# Designing a minibinder against a GatB/Yqey domain protein

The target is a GatB/Yqey domain protein from Strongyloidea nematodes, possibly a single domain of a longer chain. The site is mostly helical, with hydrophobic side chains flanked by charged ones.

Target sequence: MENPPLSRFVELCADRVKNTGTKEFVAWMKELKMMMQRSKAVYPPEDPEFAKQFMKIVEFYVNGRITKLRALETMRGFLSKLQDAEQFLDENNFWRITDEAAIDKMVEEVLAKNEKLLEKALAGHAKSLTRLRNLVVDTSMKRIDIQQAETAVMARLTKMKDVSR

Starting minibinder, 86 residues: SASAAIAALFAFFEGFSSPSDVEELEEMLAALKEFADEVLQRFFDDDDDDDSEEEEEEIEEFIELFAQYLEILKELLREAREEEQQ

Folding the sequences together gives this model.
């Protein structure tokens, strides 16, 4: 089976590229290529509706409405079952959490449930810090940005060390 | 390189002195898409993702110009088709 033309896919996306910027569009075309190749699907997609929803996901990410990890997982799911991106994100409550107090509360809950990892992270074990960060992201259903989660975990650990002095 | 592709795109449009009817505009649009597909496939078919910042900037500029020329040609074609049906 011959691959569809890339120029056709770009044409289908063209009206929305102004909303994402061309740099992010190119970067996400590369992400889509890798994702489809891993799934052994024909790249690029032919369906105009897929191009539309692809660009909506990218726009939500660029505008800070979803995290990169949420964008990737959403796009991967749409390879199997294409849906309206906004409706899907709404129905599942997958919009990004940006409120620092909410992030801090999630961090506290994760730390309370993972006392062994917390003890190791307070002792300076970098792998335990990474695992706690990943647990925060996963517990939030990838609604918390991974860098923000890391910053919040590190800040909480620092406060806990200062209090125990 | 994408710099050479950009220069070729400009030369491509300068080669059409006065497109005026549906058949000529359809030919221009098809040629633009075929040219763009060749450029895009060279960039995205590279399995080495170590593209330089310069190469990425050039393909970004190419995509912007491609989208602009697509819009121009599609509008001209729409107008030409309406005139032929009147």
């Amino acid at each position: 089976m011959e691959n569809p033309p890339l120029s056709r896919f770009v044409e289908l996306c063209a009206d929305r590229v102004k909303n994402t910027g061309t740099k992010e569009f190119v970067a996400w075309m590369k992400e889509l290529k890798m994702m489809m190749q891993r799934s052994k699907a024909v790249y690029p997609p032919e369906d105009p509706e897929f191009a539309k929803q692809f660009m909506k996901i990218v726009e939500f990410y660029v505008n800070g409405r979803i995290t990169k990890l949420r964008a990737l997982e959403t796009m991967r799911g749409f390879l199997s079952k294409l849906q309206d991106a906004e409706q899907f994100l709404d129905e599942n409550n997958f919009w990004r959490i940006t409120d620092e107090a909410a992030i801090d509360k999630m961090v506290e809950e994760v730390l309370a449930k993972n006392e062994k990892l917390l003890e190791k992270a307070l002792a300076g074990h970098a792998k335990s810090l990474t695992r706690l960060r990943n647990l925060v992201v996963d517990t939030s259903m990838k609604r918390i940005d991974i860098q923000q989660a890391e910053t919040a975990v590190m800040a909480r650990l620092t406060k806990m060390k200062d209090v125990s002095r | 390189s994408a710099s050479a592709a950009i220069a070729a795109l400009f030369a491509f449009f300068e080669g059409f002195s006065s497109p005026s009817d549906v058949e000529e505009l359809e030919e221009m649009l098809a040629a633009l898409k075929e040219f763009a597909d060749e450029v895009l496939q060279r960039f995205f078919d590279d399995d080495d993702d170590d593209d330089s910042e310069e190469e990425e900037e050039e393909i970004e500029e190419f995509i912007e110009l491609f989208a602009q020329y697509l819009e121009i040609l599609k509008e001209l074609l729409r107008e030409a088709r309406e005139e032929e049906q009147q």

All structures and binding effects described here are predicted by computer, and none is measured in the laboratory.

The binder lays helices 2 and 3 across target Leu6, Val10, Phe25, Val26 and Met29, and forms salt bridges to target Glu11 and Lys30. Each mutant is made from, and compared with, the current lead: the best design so far.

## Leu40 to Val and Glu64 to Arg

This mutant is far inferior by the score. In the starting design, binder Leu40 rests on target Leu6, Ser7 and Val10, while binder Glu64 hydrogen-bonds to target Thr22. The mutant cannot be placed reliably on the target. Valine's shorter reach or arginine's bulk and reversed charge could be responsible.

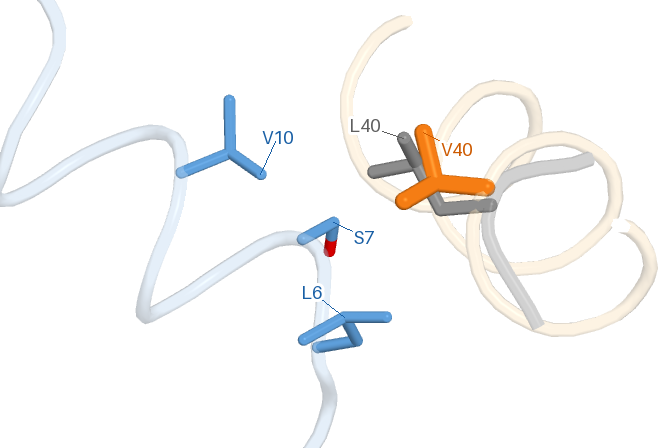
Leu40 to Val, with the old side chain gray, the new one orange, and target Leu6, Ser7 and Val10 blue. Here and below, any dashes link polar atoms that lie close in one sampled model; a bond that most other predictions lack is treated as absent in the text.

## Glu56 to Tyr and Phe66 to Val

The pair is predicted to be strongly deleterious. Tyrosine cannot reproduce binder Glu56's salt bridge with target Lys30, and valine offers less surface than binder Phe66 to cover target Val10. No dependable complex emerges, so both explanations are inferences.

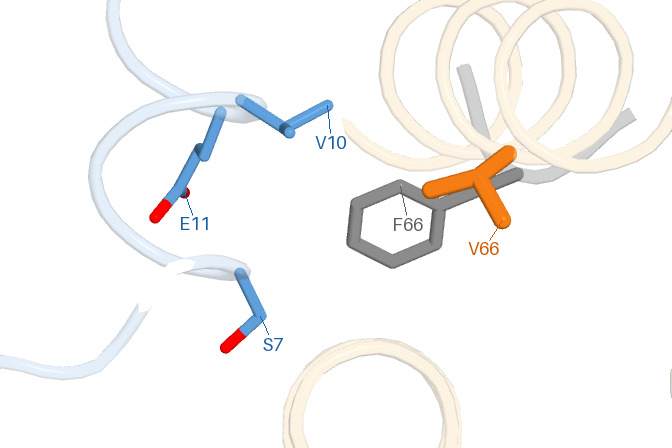
Phe66 to Val beside target Ser7, Val10 and Glu11.

## Lys33 to Asn and Leu70 to Arg

A much weaker binder is expected. Both original binder residues meet target Glu11, Lys33 through a salt bridge and Leu70 through packing. Disturbing them together may unsettle this edge of the site, though the mutant's placement is uncertain.

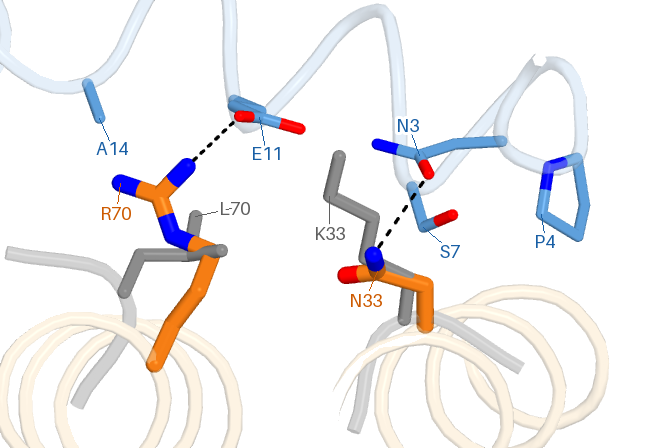
Lys33 to Asn and Leu70 to Arg near target Ser7, Glu11 and Ala14.

## Phe43 to Met and Glu56 to Tyr

By the score, this combination is greatly inferior. Binder Phe43 lies against target Val26 and Lys30, and binder Glu56 pairs with that same lysine. Removing both the ring and the charge may explain why no convincing bound arrangement appears.

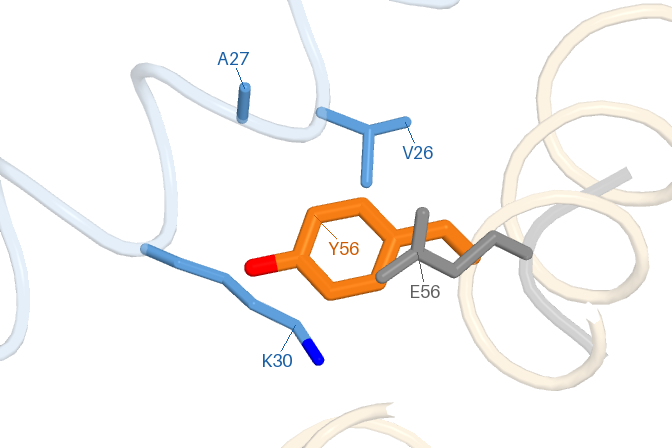
Glu56 to Tyr with target Val26, Ala27 and Lys30.

## Phe44 to Met and Phe66 to Lys

These swaps are predicted to be severely deleterious. Binder Phe44 spans target Leu6, Val26, Met29 and Lys30, while binder Phe66 covers target Val10. The new contacts are unresolved, but a flexible chain and a charged one are plausibly poor substitutes for rings on a hydrophobic surface.

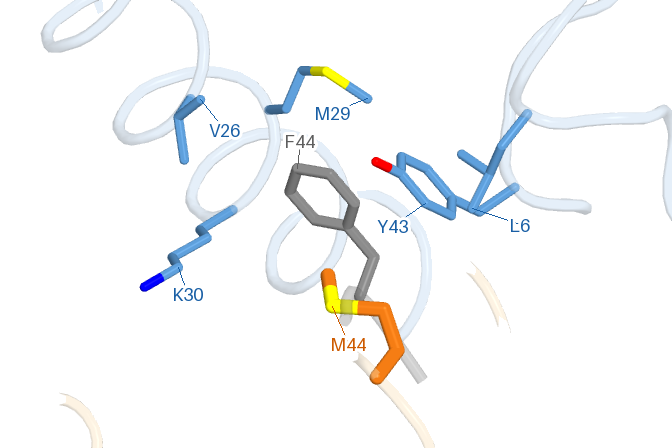
Phe44 to Met, overlaid on the earlier design's pose, among target Leu6, Val26, Met29 and Lys30.

## Leu40 to Val and Phe44 to Asn

This mutant is expected to be a far weaker binder. Binder Leu40 and Phe44, a helical turn apart, both touch target Leu6. Shrinking one and making the other small and polar probably erodes the central packing, although there is no trustworthy complex to inspect.

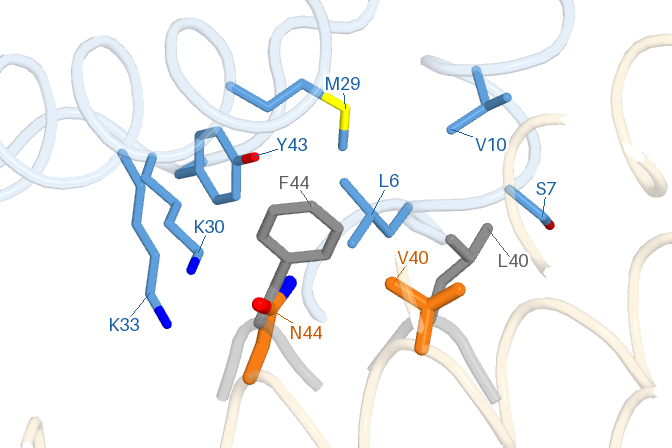
Leu40 to Val and Phe44 to Asn facing target Leu6, Val10, Met29 and Lys30.

## Asp37 to Gly and Phe43 to Tyr

The predicted effect is about neutral, and the starting design stays. Binder Asp37 hydrogen-bonds to the backbone of target Leu6 and Ser7, whereas glycine only grazes target Pro4 and Ser7. The binder's new tyrosine loses target Val26 but still lies against target Lys30 and adds a hydrogen bond to it. Both swaps may be mild, or they may offset each other.

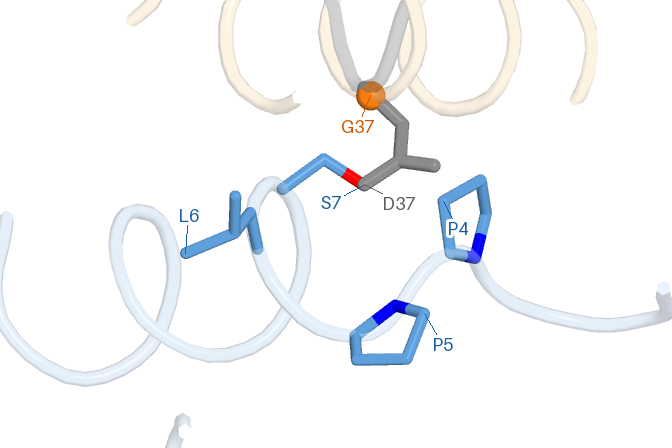
Asp37 to Gly beside target Pro4, Pro5, Leu6 and Ser7.

## Lys33 to Gly and Glu64 to Asp

The result is inferior by the score. Binder Gly33 keeps the backbone hydrogen bond to target Ser7 but loses the salt bridge to target Glu11. Binder Asp64, one carbon shorter than glutamate, no longer holds target Thr22. Glycine may also loosen the helix.

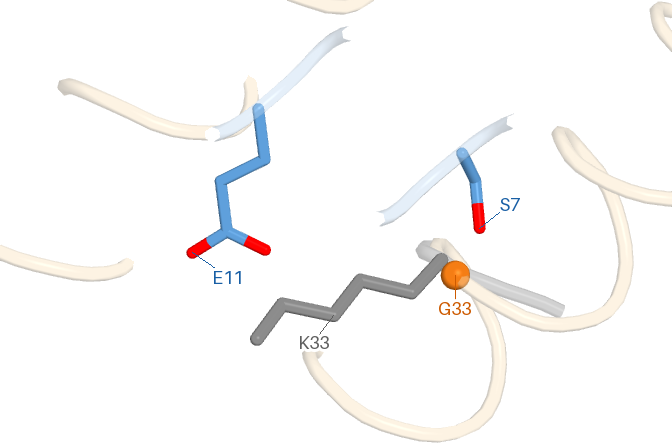
Lys33 to Gly with target Ser7 and Glu11.

## Lys33 to Met and Glu71 to Gln

This pair is predicted to be beneficial, and the mutant becomes the current lead. Binder Met33 gives up lysine's salt bridge but keeps the backbone hydrogen bond and nestles against target Ser7, Arg8 and Glu11. It also removes a positive charge from beside target Arg8.

Better packing with less repulsion is a likely explanation, since even charged side chains have hydrocarbon stems to pack against. Binder position 71 makes no lasting target contact before or after, but neither swap is tested alone.

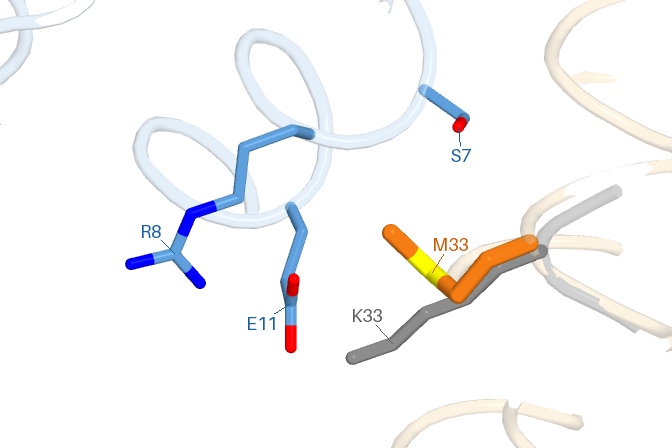
Lys33 to Met among target Ser7, Arg8 and Glu11.

## Phe44 to Gln and Glu60 to Gln

The prediction is for a much weaker binder. Binder Gln44 keeps target Leu6 and hydrogen-bonds to target Tyr43, but abandons target Val26, Met29 and Lys30. Binder Phe43 also loses its packing, and binder Asp51 its salt bridge. Binder position 60 still touches target Thr22 and Lys23, so the missing ring seems the likelier cause.

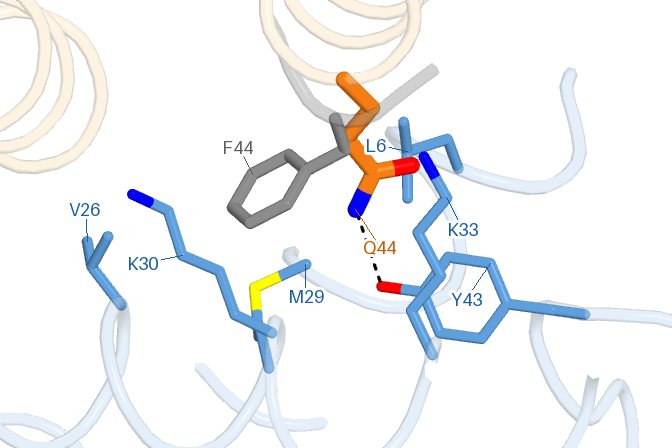
Phe44 to Gln with target Leu6, Val26, Met29, Lys30 and Tyr43.

## Asp45 to Glu and Phe66 to Pro

A strongly deleterious effect is predicted. Binder Asp45 only brushes target Lys33, while binder Phe66 sits against target Ser7 and Val10. The mutant's position is unresolved. Proline removes the aromatic ring and, lacking a backbone amide hydrogen, may distort helix 3.

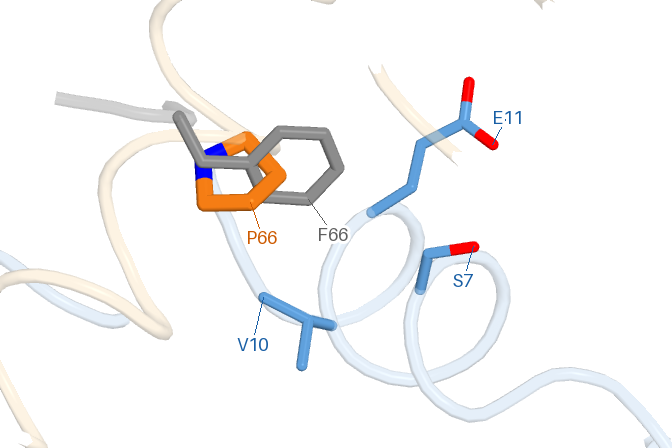
Phe66 to Pro, overlaid on the earlier design's pose, near target Ser7, Val10 and Glu11.

## Phe43 to Leu and Leu70 to His

By the score, this mutant is inferior to the current lead. Binder Leu43 lets go of target Val26 and Lys30, suggesting that leucine lacks the ring's reach. Binder His70 keeps the contact with target Glu11, but binder Ile63 and Lys74 lose some packing. A new salt bridge from binder Asp45 to target Lys33 apparently does not compensate.

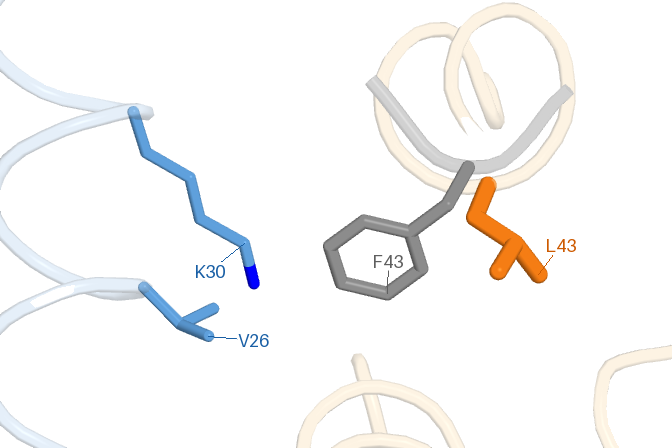
Phe43 to Leu opposite target Val26 and Lys30.

## Ala5 to Gly and Asp45 to Met

A stronger binder is expected, and both swaps join the current lead. Where binder Asp45 merely skims target Lys33, methionine lies against target Tyr43, plausibly because its long, sulfur-containing chain suits an aromatic ring. Nearby, binder Asp37 shifts from target Pro5 to Pro4 and regains a hydrogen bond to target Ser7, while binder Phe44 leaves target Leu6. Binder position 5, in helix 1, has no persistent target contact, though it could contribute indirectly.

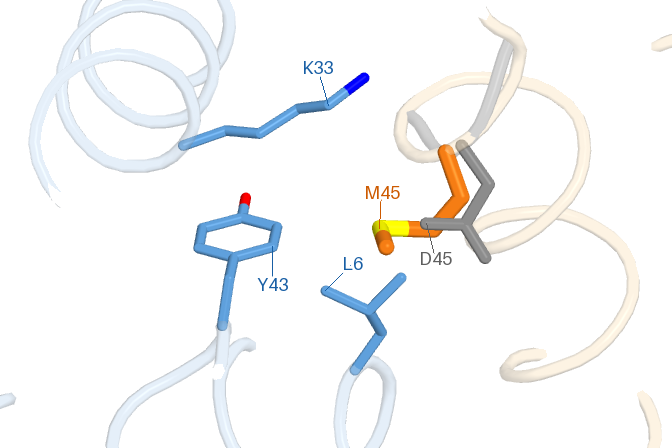
Asp45 to Met near target Leu6, Lys33 and Tyr43.

## Asp37 to His and Glu64 to Asp

These swaps are predicted to be roughly neutral and are not kept. Binder His37 loses the hydrogen bond to target Ser7, retains the one to target Leu6 and spreads over target Pro4, Pro5 and Leu6, perhaps an even trade. This time binder Asp64 keeps the hydrogen bond to target Thr22.

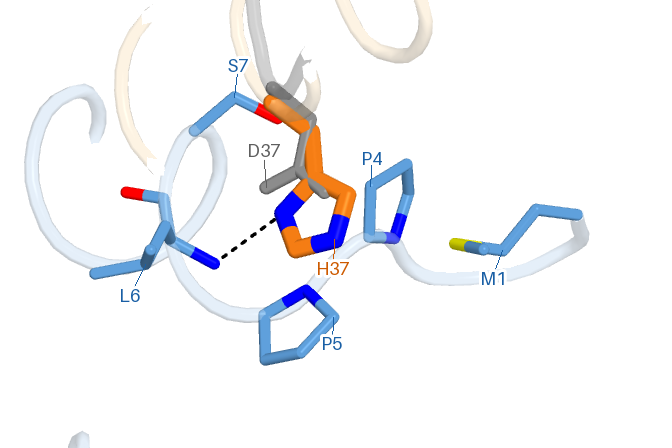
Asp37 to His beside target Pro4, Pro5, Leu6 and Ser7.

## Asp37 to His and Leu70 to Val

The mutant is about equal by the score, so the current lead stands. Binder His37 makes the same trade as before, and binder Val70 touches target Glu11 as leucine does. A smaller hydrophobic residue therefore seems tolerable at position 70.

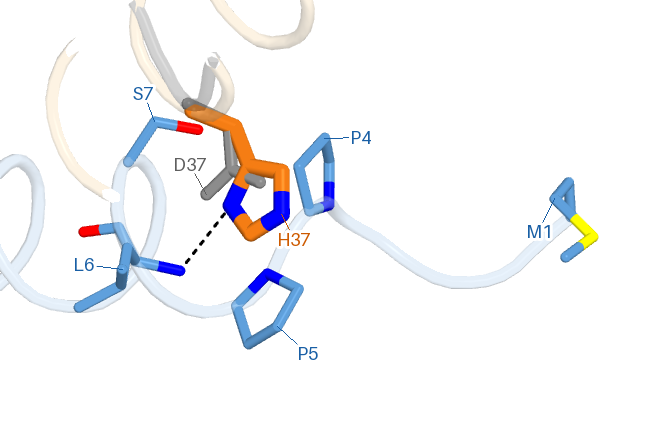
Asp37 to His with target Met1 and Pro4 through Ser7.

## Glu34 to Leu and Ile63 to Arg

This combination is predicted to be highly deleterious. Binder Glu34 leans on target Met1 and Pro4, and binder Ile63 on target Thr22 and Phe25. Forcing a charge against that phenylalanine could be costly, but no reliable complex is available and either swap may contribute.

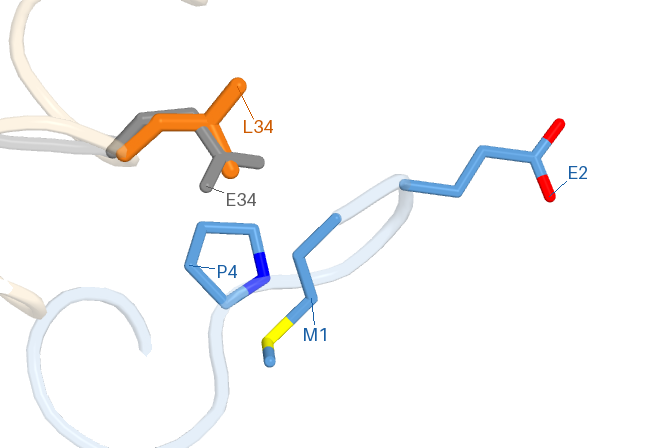
Glu34 to Leu, overlaid on the earlier design's pose, near target Met1, Glu2 and Pro4.

## Met33 to Tyr and Glu34 to Ala

The mutant is expected to be a weaker binder. Binder Tyr33 gains a hydrogen bond to target Glu11 but loses methionine's packing against target Ser7 and Arg8. Binder Ala34 no longer reaches target Met1 or Pro4. The lost packing appears to outweigh the new polar contact.

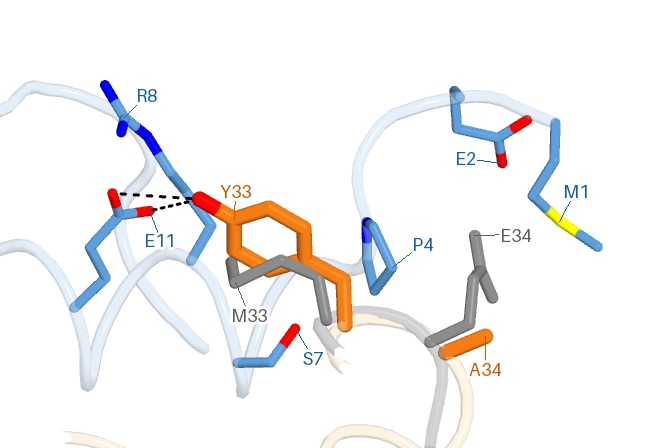
Met33 to Tyr and Glu34 to Ala with target Met1, Pro4, Ser7, Arg8 and Glu11.

## Met33 to Val and Leu70 to Ile

The pair is far inferior by the score. Binder Val33 retains only the backbone hydrogen bond to target Ser7, while binder Ile70 still meets target Glu11. Losing methionine's packing probably matters, and both new residues are beta-branched, which helices tend to disfavor. The contacts alone do not explain so large a drop.

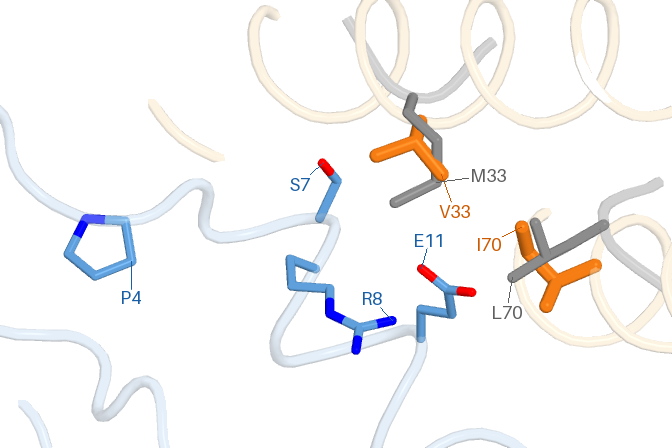
Met33 to Val and Leu70 to Ile near target Ser7, Arg8 and Glu11.

## The final design

The best design overall carries Ala5 to Gly, Lys33 to Met, Asp45 to Met and Glu71 to Gln. It is far superior to the start by the score, and its interface is predicted with confidence.

Final sequence: SASAGIAALFAFFEGFSSPSDVEELEEMLAALMEFADEVLQRFFMDDDDDDSEEEEEEIEEFIELFAQYLQILKELLREAREEEQQ

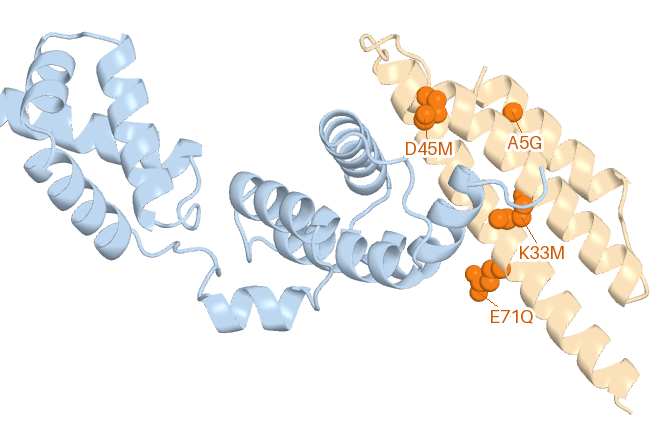
The whole final complex, with the target pale blue, the binder pale orange and the side chains that differ from the start as orange spheres.

## What this target wants from a binder

Because the swaps come in pairs, preferences at single positions are inferences. The predictions favor a hydrophobic center: binder Leu40 and Phe66 over target Val10, binder Ile63 against target Phe25, and aromatic rings at binder positions 43 and 44 by target Val26 and Lys30.

At the edges, they favor long, flexible, uncharged side chains, with binder Met33 along target Ser7, Arg8 and Glu11 and binder Met45 against target Tyr43. They also favor keeping an acid at binder position 56 for target Lys30, and binder Glu34 by target Met1 and Pro4. There is some latitude for the binder to carry glycine or histidine at 37, tyrosine at 43 or valine at 70, while aspartate at 64 gives mixed results.

The predictions argue against shrinking the central side chains or replacing them with amides, charged residues or proline, and against small or aromatic residues at binder position 33. On this surface, an added hydrogen bond or salt bridge is not expected to repay a broad loss of packing.